# Editing a nanobody against a cofactor biosynthesis protein

The target is a dinitrogenase iron-molybdenum cofactor biosynthesis domain-containing protein from Desulfovibrionaceae.

Target sequence: MKIAVAARKKNNTYMVEPVFGRADLFVLVEENGNDRVVIENPYRDDTEAAGRKVAQWLIQEGVTTVLCGDVGAKTRFYLSEGGIFSGIGYDGTVDEALARFAAS

Starting nanobody, numbered sequentially rather than by an antibody scheme: QVQLQESGGGLVQAGGSLRLSCAASGNQDKEFFMGWYRQAPGKEREFVAGIYTDYALYADSVKGRFTISRDNAKNTVYLQMNSLKPEDTAVYYCAAFIYFVGEIYWGQGTQVTVSS

The two are predicted to dock like this:
Amino acid sequence: MKIAVAARKKNNTYMVEPVFGRADLFVLVEENGNDRVVIENPYRDDTEAAGRKVAQWLIQEGVTTVLCGDVGAKTRFYLSEGGIFSGIGYDGTVDEALARFAAS
Amino acid sequence: QVQLQESGGGLVQAGGSLRLSCAASGNQDKEFFMGWYRQAPGKEREFVAGIYTDYALYADSVKGRFTISRDNAKNTVYLQMNSLKPEDTAVYYCAAFIYFVGEIYWGQGTQVTVSS
Repeated sequence: MKIAVAARKKNNTYMVEPVFGRADLFVLVEENGNDRVVIENPYRDDTEAAGRKVAQWLIQEGVTTVLCGDVGAKTRFYLSEGGIFSGIGYDGTVDEALARFAAS
Repeated sequence: QVQLQESGGGLVQAGGSLRLSCAASGNQDKEFFMGWYRQAPGKEREFVAGIYTDYALYADSVKGRFTISRDNAKNTVYLQMNSLKPEDTAVYYCAAFIYFVGEIYWGQGTQVTVSS
């Protein structure tokens, strides 16, 4: 399982991003649970198809689960076709989102 | 492979308190979710409380009465249960979720019985 959390950095804290294609970055959970990989979103400023481009990019990264505030229906479909489960309705810190995901 | 050992269950009168402990062993990962679930006879297992890093989360039915904490050095979580009610009677299971593996590991359970 490879989890990506759509996020933005606020001071020393990663916060869940409400809009999937506009996230500044994604926090990936690594095999060693102490080291998180942070990857910047190369499409965050695109004016067209940002959600689809991000979805295709995460599929190539081997992501299997995305946590975010919201993901549009068309983009959720692209993620699903690429084998990515979309968890929506997350907010707060990345740690909070991961805790709520584990509990669900 | 993670092994979980619960302790601290028992019989207590309504309004009383108990403290549950769960020690995790066999896990090489240093960050993982740990929590407590409970199952009353004839009911489905339900979430009680969990903790990941410094973030604790609780089921609505136990908020304000139960407190979860963790000793990172011992890989042990504690559930302090105060103001216990008869409806808290259940087998309490410790659980660990390893994010990279994507699997939940269960303890054997400890009985908590709250008499009126």

All structures and outcomes here are computed predictions that have not been tested by experiment.

## Step 1

Do three CDR3 edits, F to N at position 100, G to F at position 102 and I to R at position 104, improve, impair or maintain binding? They likely improve it.

The binder's F100 lies against target E30 and E31 and shares a backbone hydrogen bond with target M1, whereas N100 bonds to the backbone of target E31. Binder G102 only grazes target M1, but F102 rests its ring against target M1, I3 and F101, a hydrophobic patch. Binder I104 has no lasting contact, while R104 hydrogen-bonds to the backbone of target A102 and S104. Any of the three could contribute, and all pass into the running best.

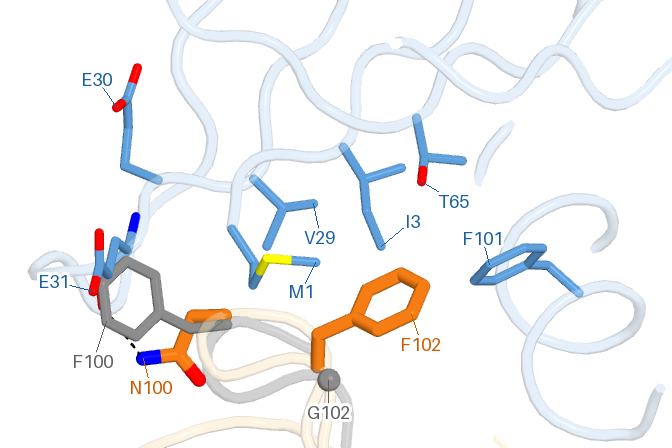
F to N at position 100 and G to F at position 102 near target M1, I3, E31 and F101, with old side chains gray, new ones orange and target residues blue. In every panel, a dashed line is a polar contact in that particular model; the text goes by what most predictions agree on, which may be fewer bonds.

## Step 2

What is the effect on binding of F to D at position 97? Strongly negative, the model predicts.

In CDR3, the binder's F97 sits against F101 and A102 in the target's C-terminal helix. With aspartate, the nanobody cannot be placed reliably. A short, charged side chain probably makes a poor partner for this nonpolar surface. The running best keeps F97.

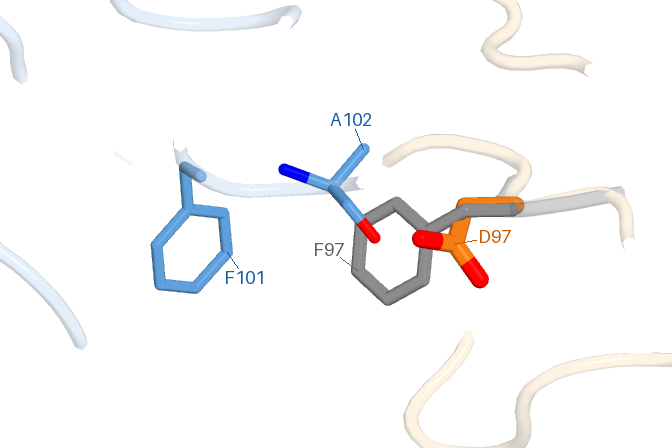
F to D at position 97, overlaid on the earlier pose beside target F101 and A102.

## Step 3

What is the binding consequence of Y to L at position 55, N to R at position 100 and R to I at position 104? Greatly reduced predicted binding.

In CDR2, binder Y55 touches target E96 and A99. Leucine reaches only E96, although binder L57 takes up the contact with A99. The new arginine at 100 lies against target E31 and G33 without asparagine's hydrogen bond, and isoleucine at 104 gives up the bonds to the target's tail. Binder T53 also loses its hold on target D95. Lost hydrogen bonds may explain the drop, but no single edit can be blamed, and none is kept.

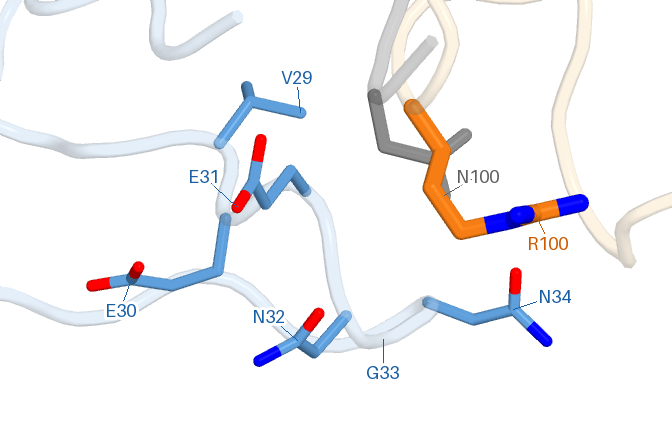
N to R at position 100 beside the target stretch from V29 to N34.

## Step 4

Does F to Y at position 97 improve, impair or maintain binding? It likely impairs it.

Tyrosine keeps the contacts with target F101 and A102, but the binder's F102 no longer meets target F101. The added hydroxyl may disturb how these neighbouring rings fit together. F97 stays.

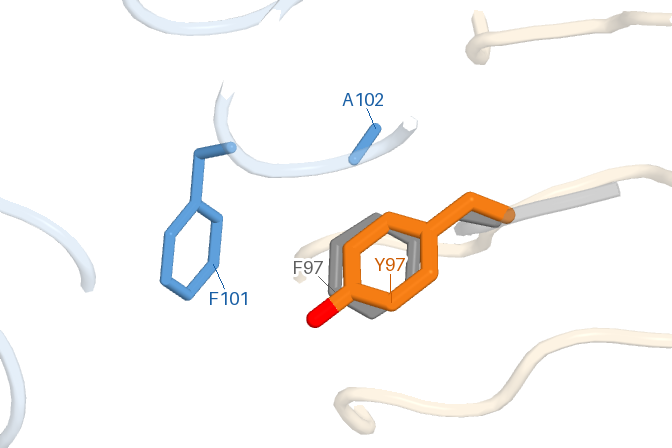
F to Y at position 97 beside target F101 and A102.

## Step 5

How is binding affected by F to V at position 33, Y to D at position 55 and F to R at position 97? The predicted effect is strongly negative.

All three original rings lie along the target helix: F33, in CDR1, against target A99, A102 and A103, Y55 against target E96 and A99, and F97 against target F101 and A102. The variant has no dependable placement. Valine offers less surface, aspartate could repel target E96, and arginine brings charge to a nonpolar patch, though their effects cannot be separated. The running best is unchanged.

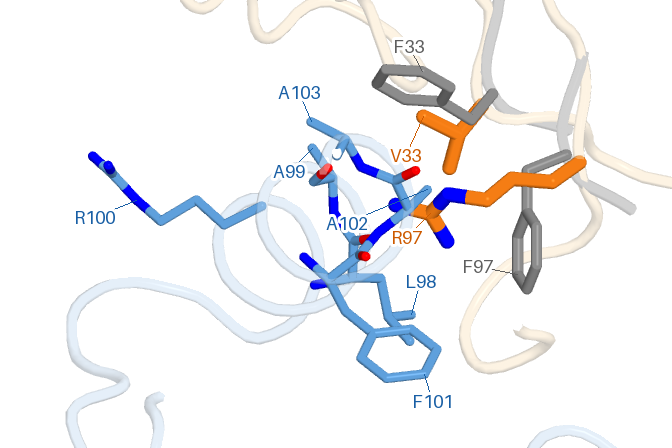
F to R at position 97 and F to V at position 33, overlaid on the earlier pose along target L98 to A103.

## Step 6

What becomes of binding with F to V at position 33, Y to N at position 52 and Y to I at position 99? It is predicted to fall sharply.

Besides F33, this removes two tyrosines. Binder Y52, in CDR2, hydrogen-bonds to target R36 and covers target D95, L98 and A99. Binder Y99, in CDR3, touches target L98 and A102 and bonds to the backbone of L98. The model finds no convincing arrangement for the variant, perhaps because the smaller residues together cover too little of the helix. All three edits are dropped.

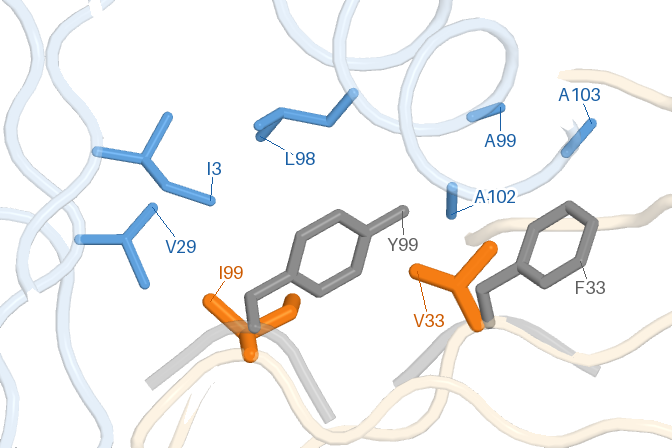
Y to I at position 99 and F to V at position 33, overlaid on the earlier pose near target L98, A99, A102 and A103.

## Step 7

Do T to A at position 53, Y to W at position 55 and N to D at position 100 improve, impair or maintain binding? They likely impair it severely.

Alanine loses the hydrogen bond that binder T53, in CDR2, makes to target D95. Tryptophan, despite its size, keeps only target E96 and loses A99. Aspartate forfeits the bond to the backbone of target E31 and merely brushes target M1, E30 and E31, plausibly repelled by the glutamates. Elsewhere, binder L57 gains target A99 and binder K30 loses target N34. Each edit's share is unknown, and none is retained.

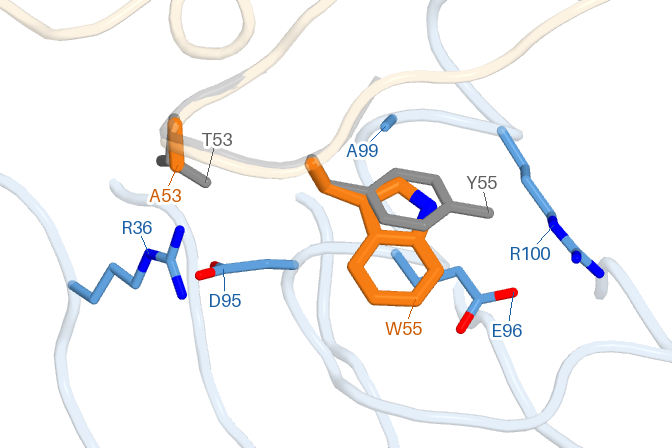
Y to W at position 55 and T to A at position 53 near target D95, E96 and A99.

## Step 8

What effect do Y to F at position 52, L to Y at position 57 and R to D at position 104 have on binding? A strongly negative one is expected.

The variant's position on the target is uncertain, so only the old contacts offer clues. Phenylalanine lacks the hydroxyl with which binder Y52 can bond to target R36. Tyrosine adds bulk where binder L57, in CDR2, meets target R100. Aspartate cannot donate hydrogen bonds to the target's tail as arginine does. Any of these may matter, and the running best stands.

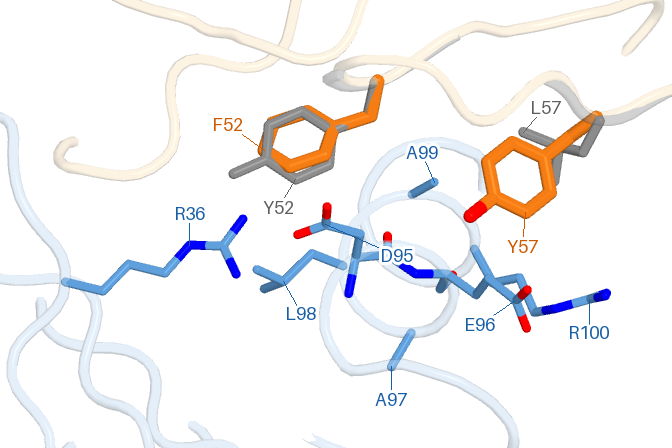
Y to F at position 52 and L to Y at position 57, overlaid on the earlier pose near target R36, D95, A99 and R100.

## Step 9

What does V to P at position 101 mean for binding? Much weaker binding, by prediction.

Binder V101, in CDR3, has no regular target partner, and proline only skims target E31. Binder N100 even gains contact with target E30, including a hydrogen bond to its backbone, so the contacts do not explain the loss. Proline's rigid backbone may suit this loop poorly. The edit is discarded.

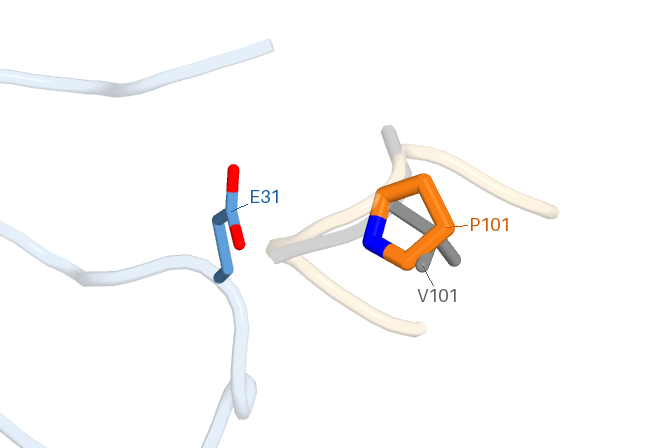
V to P at position 101 near target E31.

## Step 10

Does F to T at position 33 improve, impair or maintain binding? It likely impairs it greatly.

This edit alone leaves the nanobody without a trustworthy fit. Target A99, A102 and A103 have tiny nonpolar side chains, forming a surface that a broad ring can cover and a small, polar threonine probably cannot. The running best keeps F33.

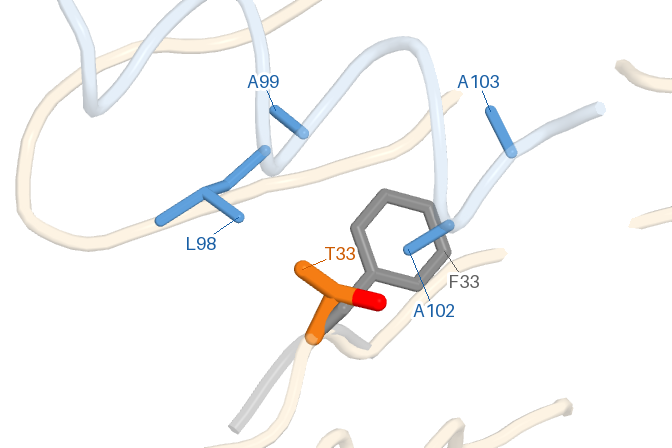
F to T at position 33, overlaid on the earlier pose beside target L98, A99, A102 and A103.

## Step 11

What is the effect on binding of V to T at position 101? Positive, according to the prediction.

Where valine has no stable contact, threonine lightly touches target M1. Its neighbour, binder N100, gains a backbone-to-backbone hydrogen bond with target M1 and a contact with target G33. Threonine keeps valine's branched shape and, unlike proline, its backbone NH, while the hydroxyl may help the loop settle. T101 joins the running best.

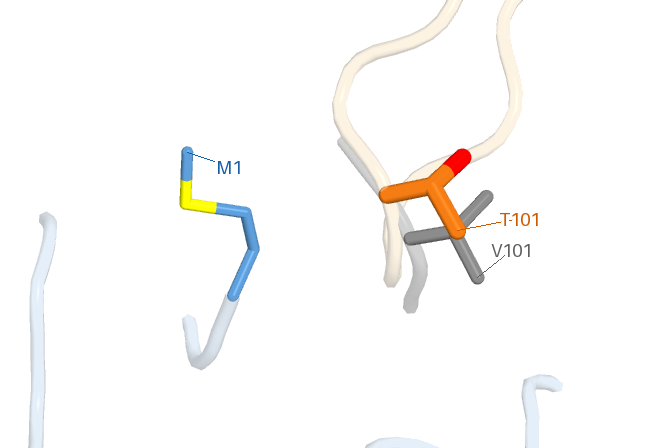
V to T at position 101 near target M1.

## Step 12

What is the binding consequence of Y to F at position 99? Reduced binding is predicted.

Both rings contact target I3, L98 and A102, but phenylalanine loses the hydrogen bond to the backbone of L98. A bond that binder Y55 makes to target E96 in the running best also disappears. Only a hydroxyl is removed, which suggests that it is a useful anchor. Y99 stays.

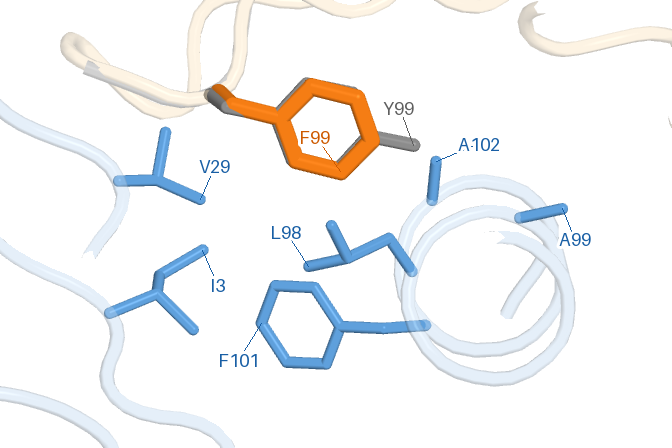
Y to F at position 99 among target I3, V29, L98 and A102.

## Step 13

Does D to T at position 54 improve, impair or maintain binding? It likely maintains it.

Neither residue at this CDR2 position engages the target consistently, which may be why removing the charge matters little. The running best retains D54.

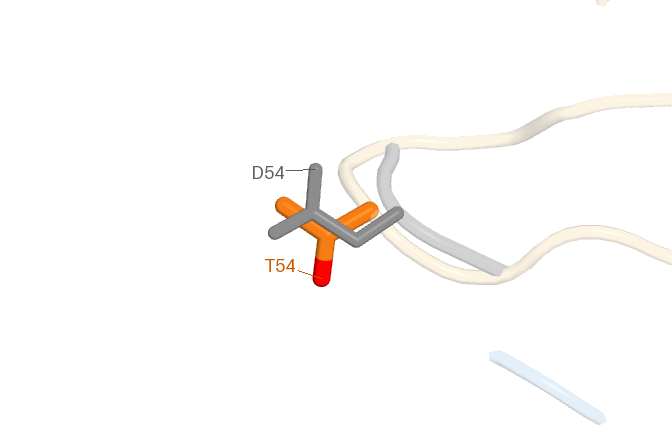
D to T at position 54, with no target residue near enough to be drawn.

## Step 14

How is binding affected by F to Y at position 33, L to E at position 57 and F to I at position 97? The computed effect is strongly negative.

No reliable complex emerges. Judging from the old contacts, tyrosine brings a hydroxyl to the target's alanine patch, glutamate replaces leucine's nonpolar contact with target A99 and R100, and isoleucine removes the ring beside target F101 and A102. The individual costs are unknown, and all three edits are set aside.

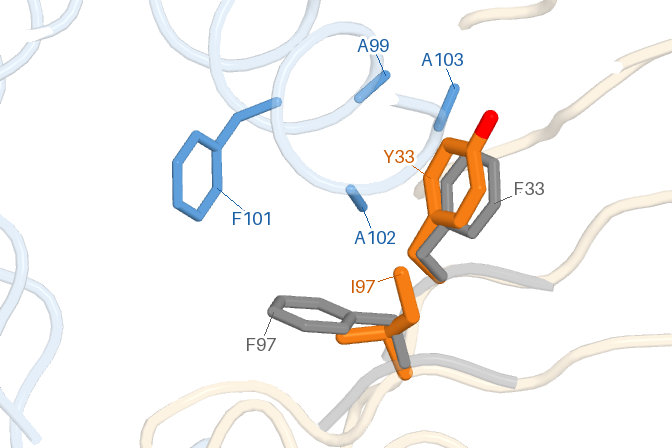
F to Y at position 33 and F to I at position 97, overlaid on the earlier pose near target A99, F101, A102 and A103.

## Step 15

With T101 now in the binder, what does F to Y at position 97 do to binding? It reduces predicted binding, as in step 4.

The ring again keeps target F101 and A102, and the changes appear elsewhere. Binder Y55 shifts its hydrogen bond from target E96 to target R100, binder Y52 loses its packing against target R36, and binder N100 loses its backbone bond with target M1. In both backgrounds, the hydroxyl seems to unsettle other contacts. F97 remains.

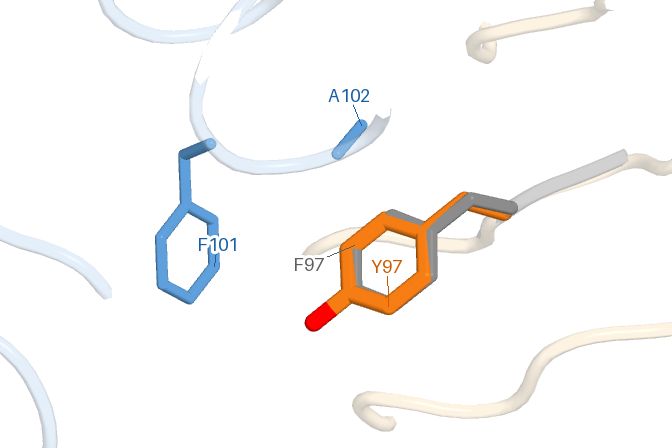
F to Y at position 97 next to target F101 and A102.

## Step 16

What is the effect on binding of T to R at position 53? The modelled effect is positive.

Threonine hydrogen-bonds to target D95. The longer arginine gives that up, forms a salt bridge with target D35 and lies against target R36, which binder Y52 no longer rests against. CDR1 also gains contacts: binder D29 meets target G33, binder K30 shares a backbone hydrogen bond with that glycine, and binder E31 touches target V29. These gains apparently outweigh the losses and the closeness of two positive arginines. R53 enters the running best.

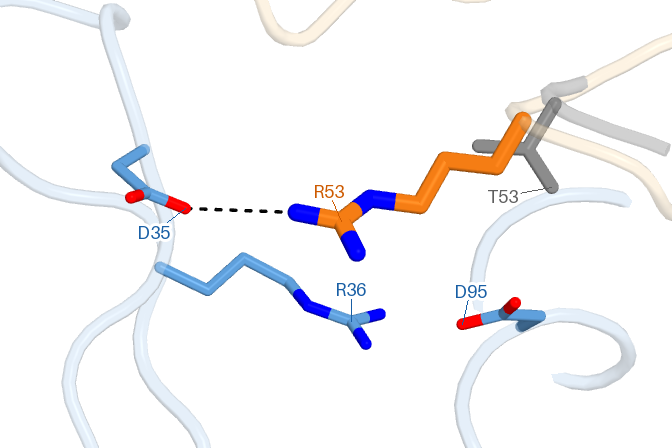
T to R at position 53 near target D35, R36 and D95.

## Step 17

What is the binding consequence of D to N at position 29? Predicted binding is essentially unaltered.

Both residues at this CDR1 position touch target G33. They are similar in shape, and the contact does not appear to need a charge. The running best keeps D29.

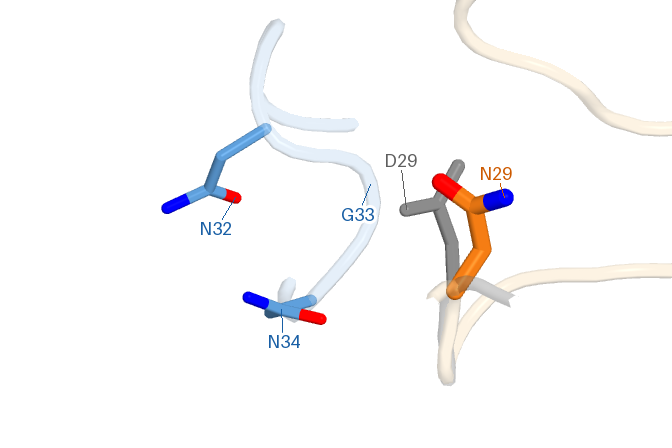
D to N at position 29 beside target N32, G33 and N34.

## The resulting design

The best design carries the edits of steps 1, 11 and 16, giving the binder R53, N100, T101, F102 and R104. It is predicted to bind far better than the starting nanobody, and its interface is modelled with confidence.

Final sequence: QVQLQESGGGLVQAGGSLRLSCAASGNQDKEFFMGWYRQAPGKEREFVAGIYRDYALYADSVKGRFTISRDNAKNTVYLQMNSLKPEDTAVYYCAAFIYNTFERYWGQGTQVTVSS

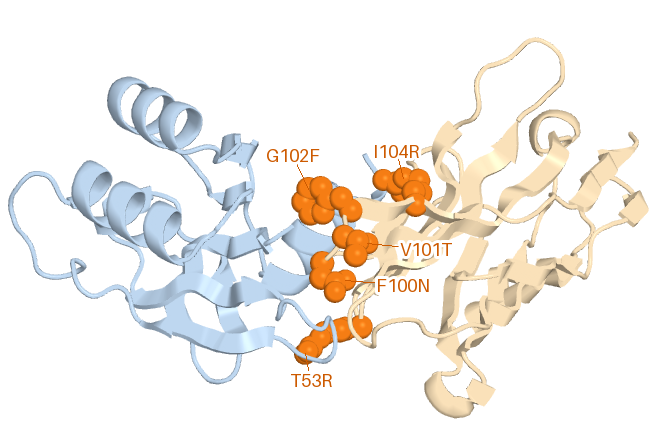
The whole final complex, with the target pale blue, the binder pale orange and the side chains that differ from the start as orange spheres.

## What this target wants from a binder

The predictions favor aromatic side chains covering the target's alanine-rich C-terminal helix. Single edits support phenylalanine at binder positions 33 and 97, and tyrosine at 99, where it also bonds to the backbone of target L98. Binder Y52, Y55 and L57 line the same helix, though they are only changed in combinations. Framework Y37 and F47 meet target A103 and are untested.

Around this core, the predictions favor arginine at binder position 53, within reach of target D35, and threonine at 101. They also favor binder N100, F102 and R104 as a set, with a ring for the hydrophobic patch at target M1, I3 and F101 and hydrogen-bond donors for the target's backbone. Positions 29 and 54 each tolerate the one substitution tried.

The predictions argue against threonine at binder position 33, aspartate or even an added hydroxyl at 97, removing the hydroxyl at 99, proline at 101, and replacing several helix-facing rings at once.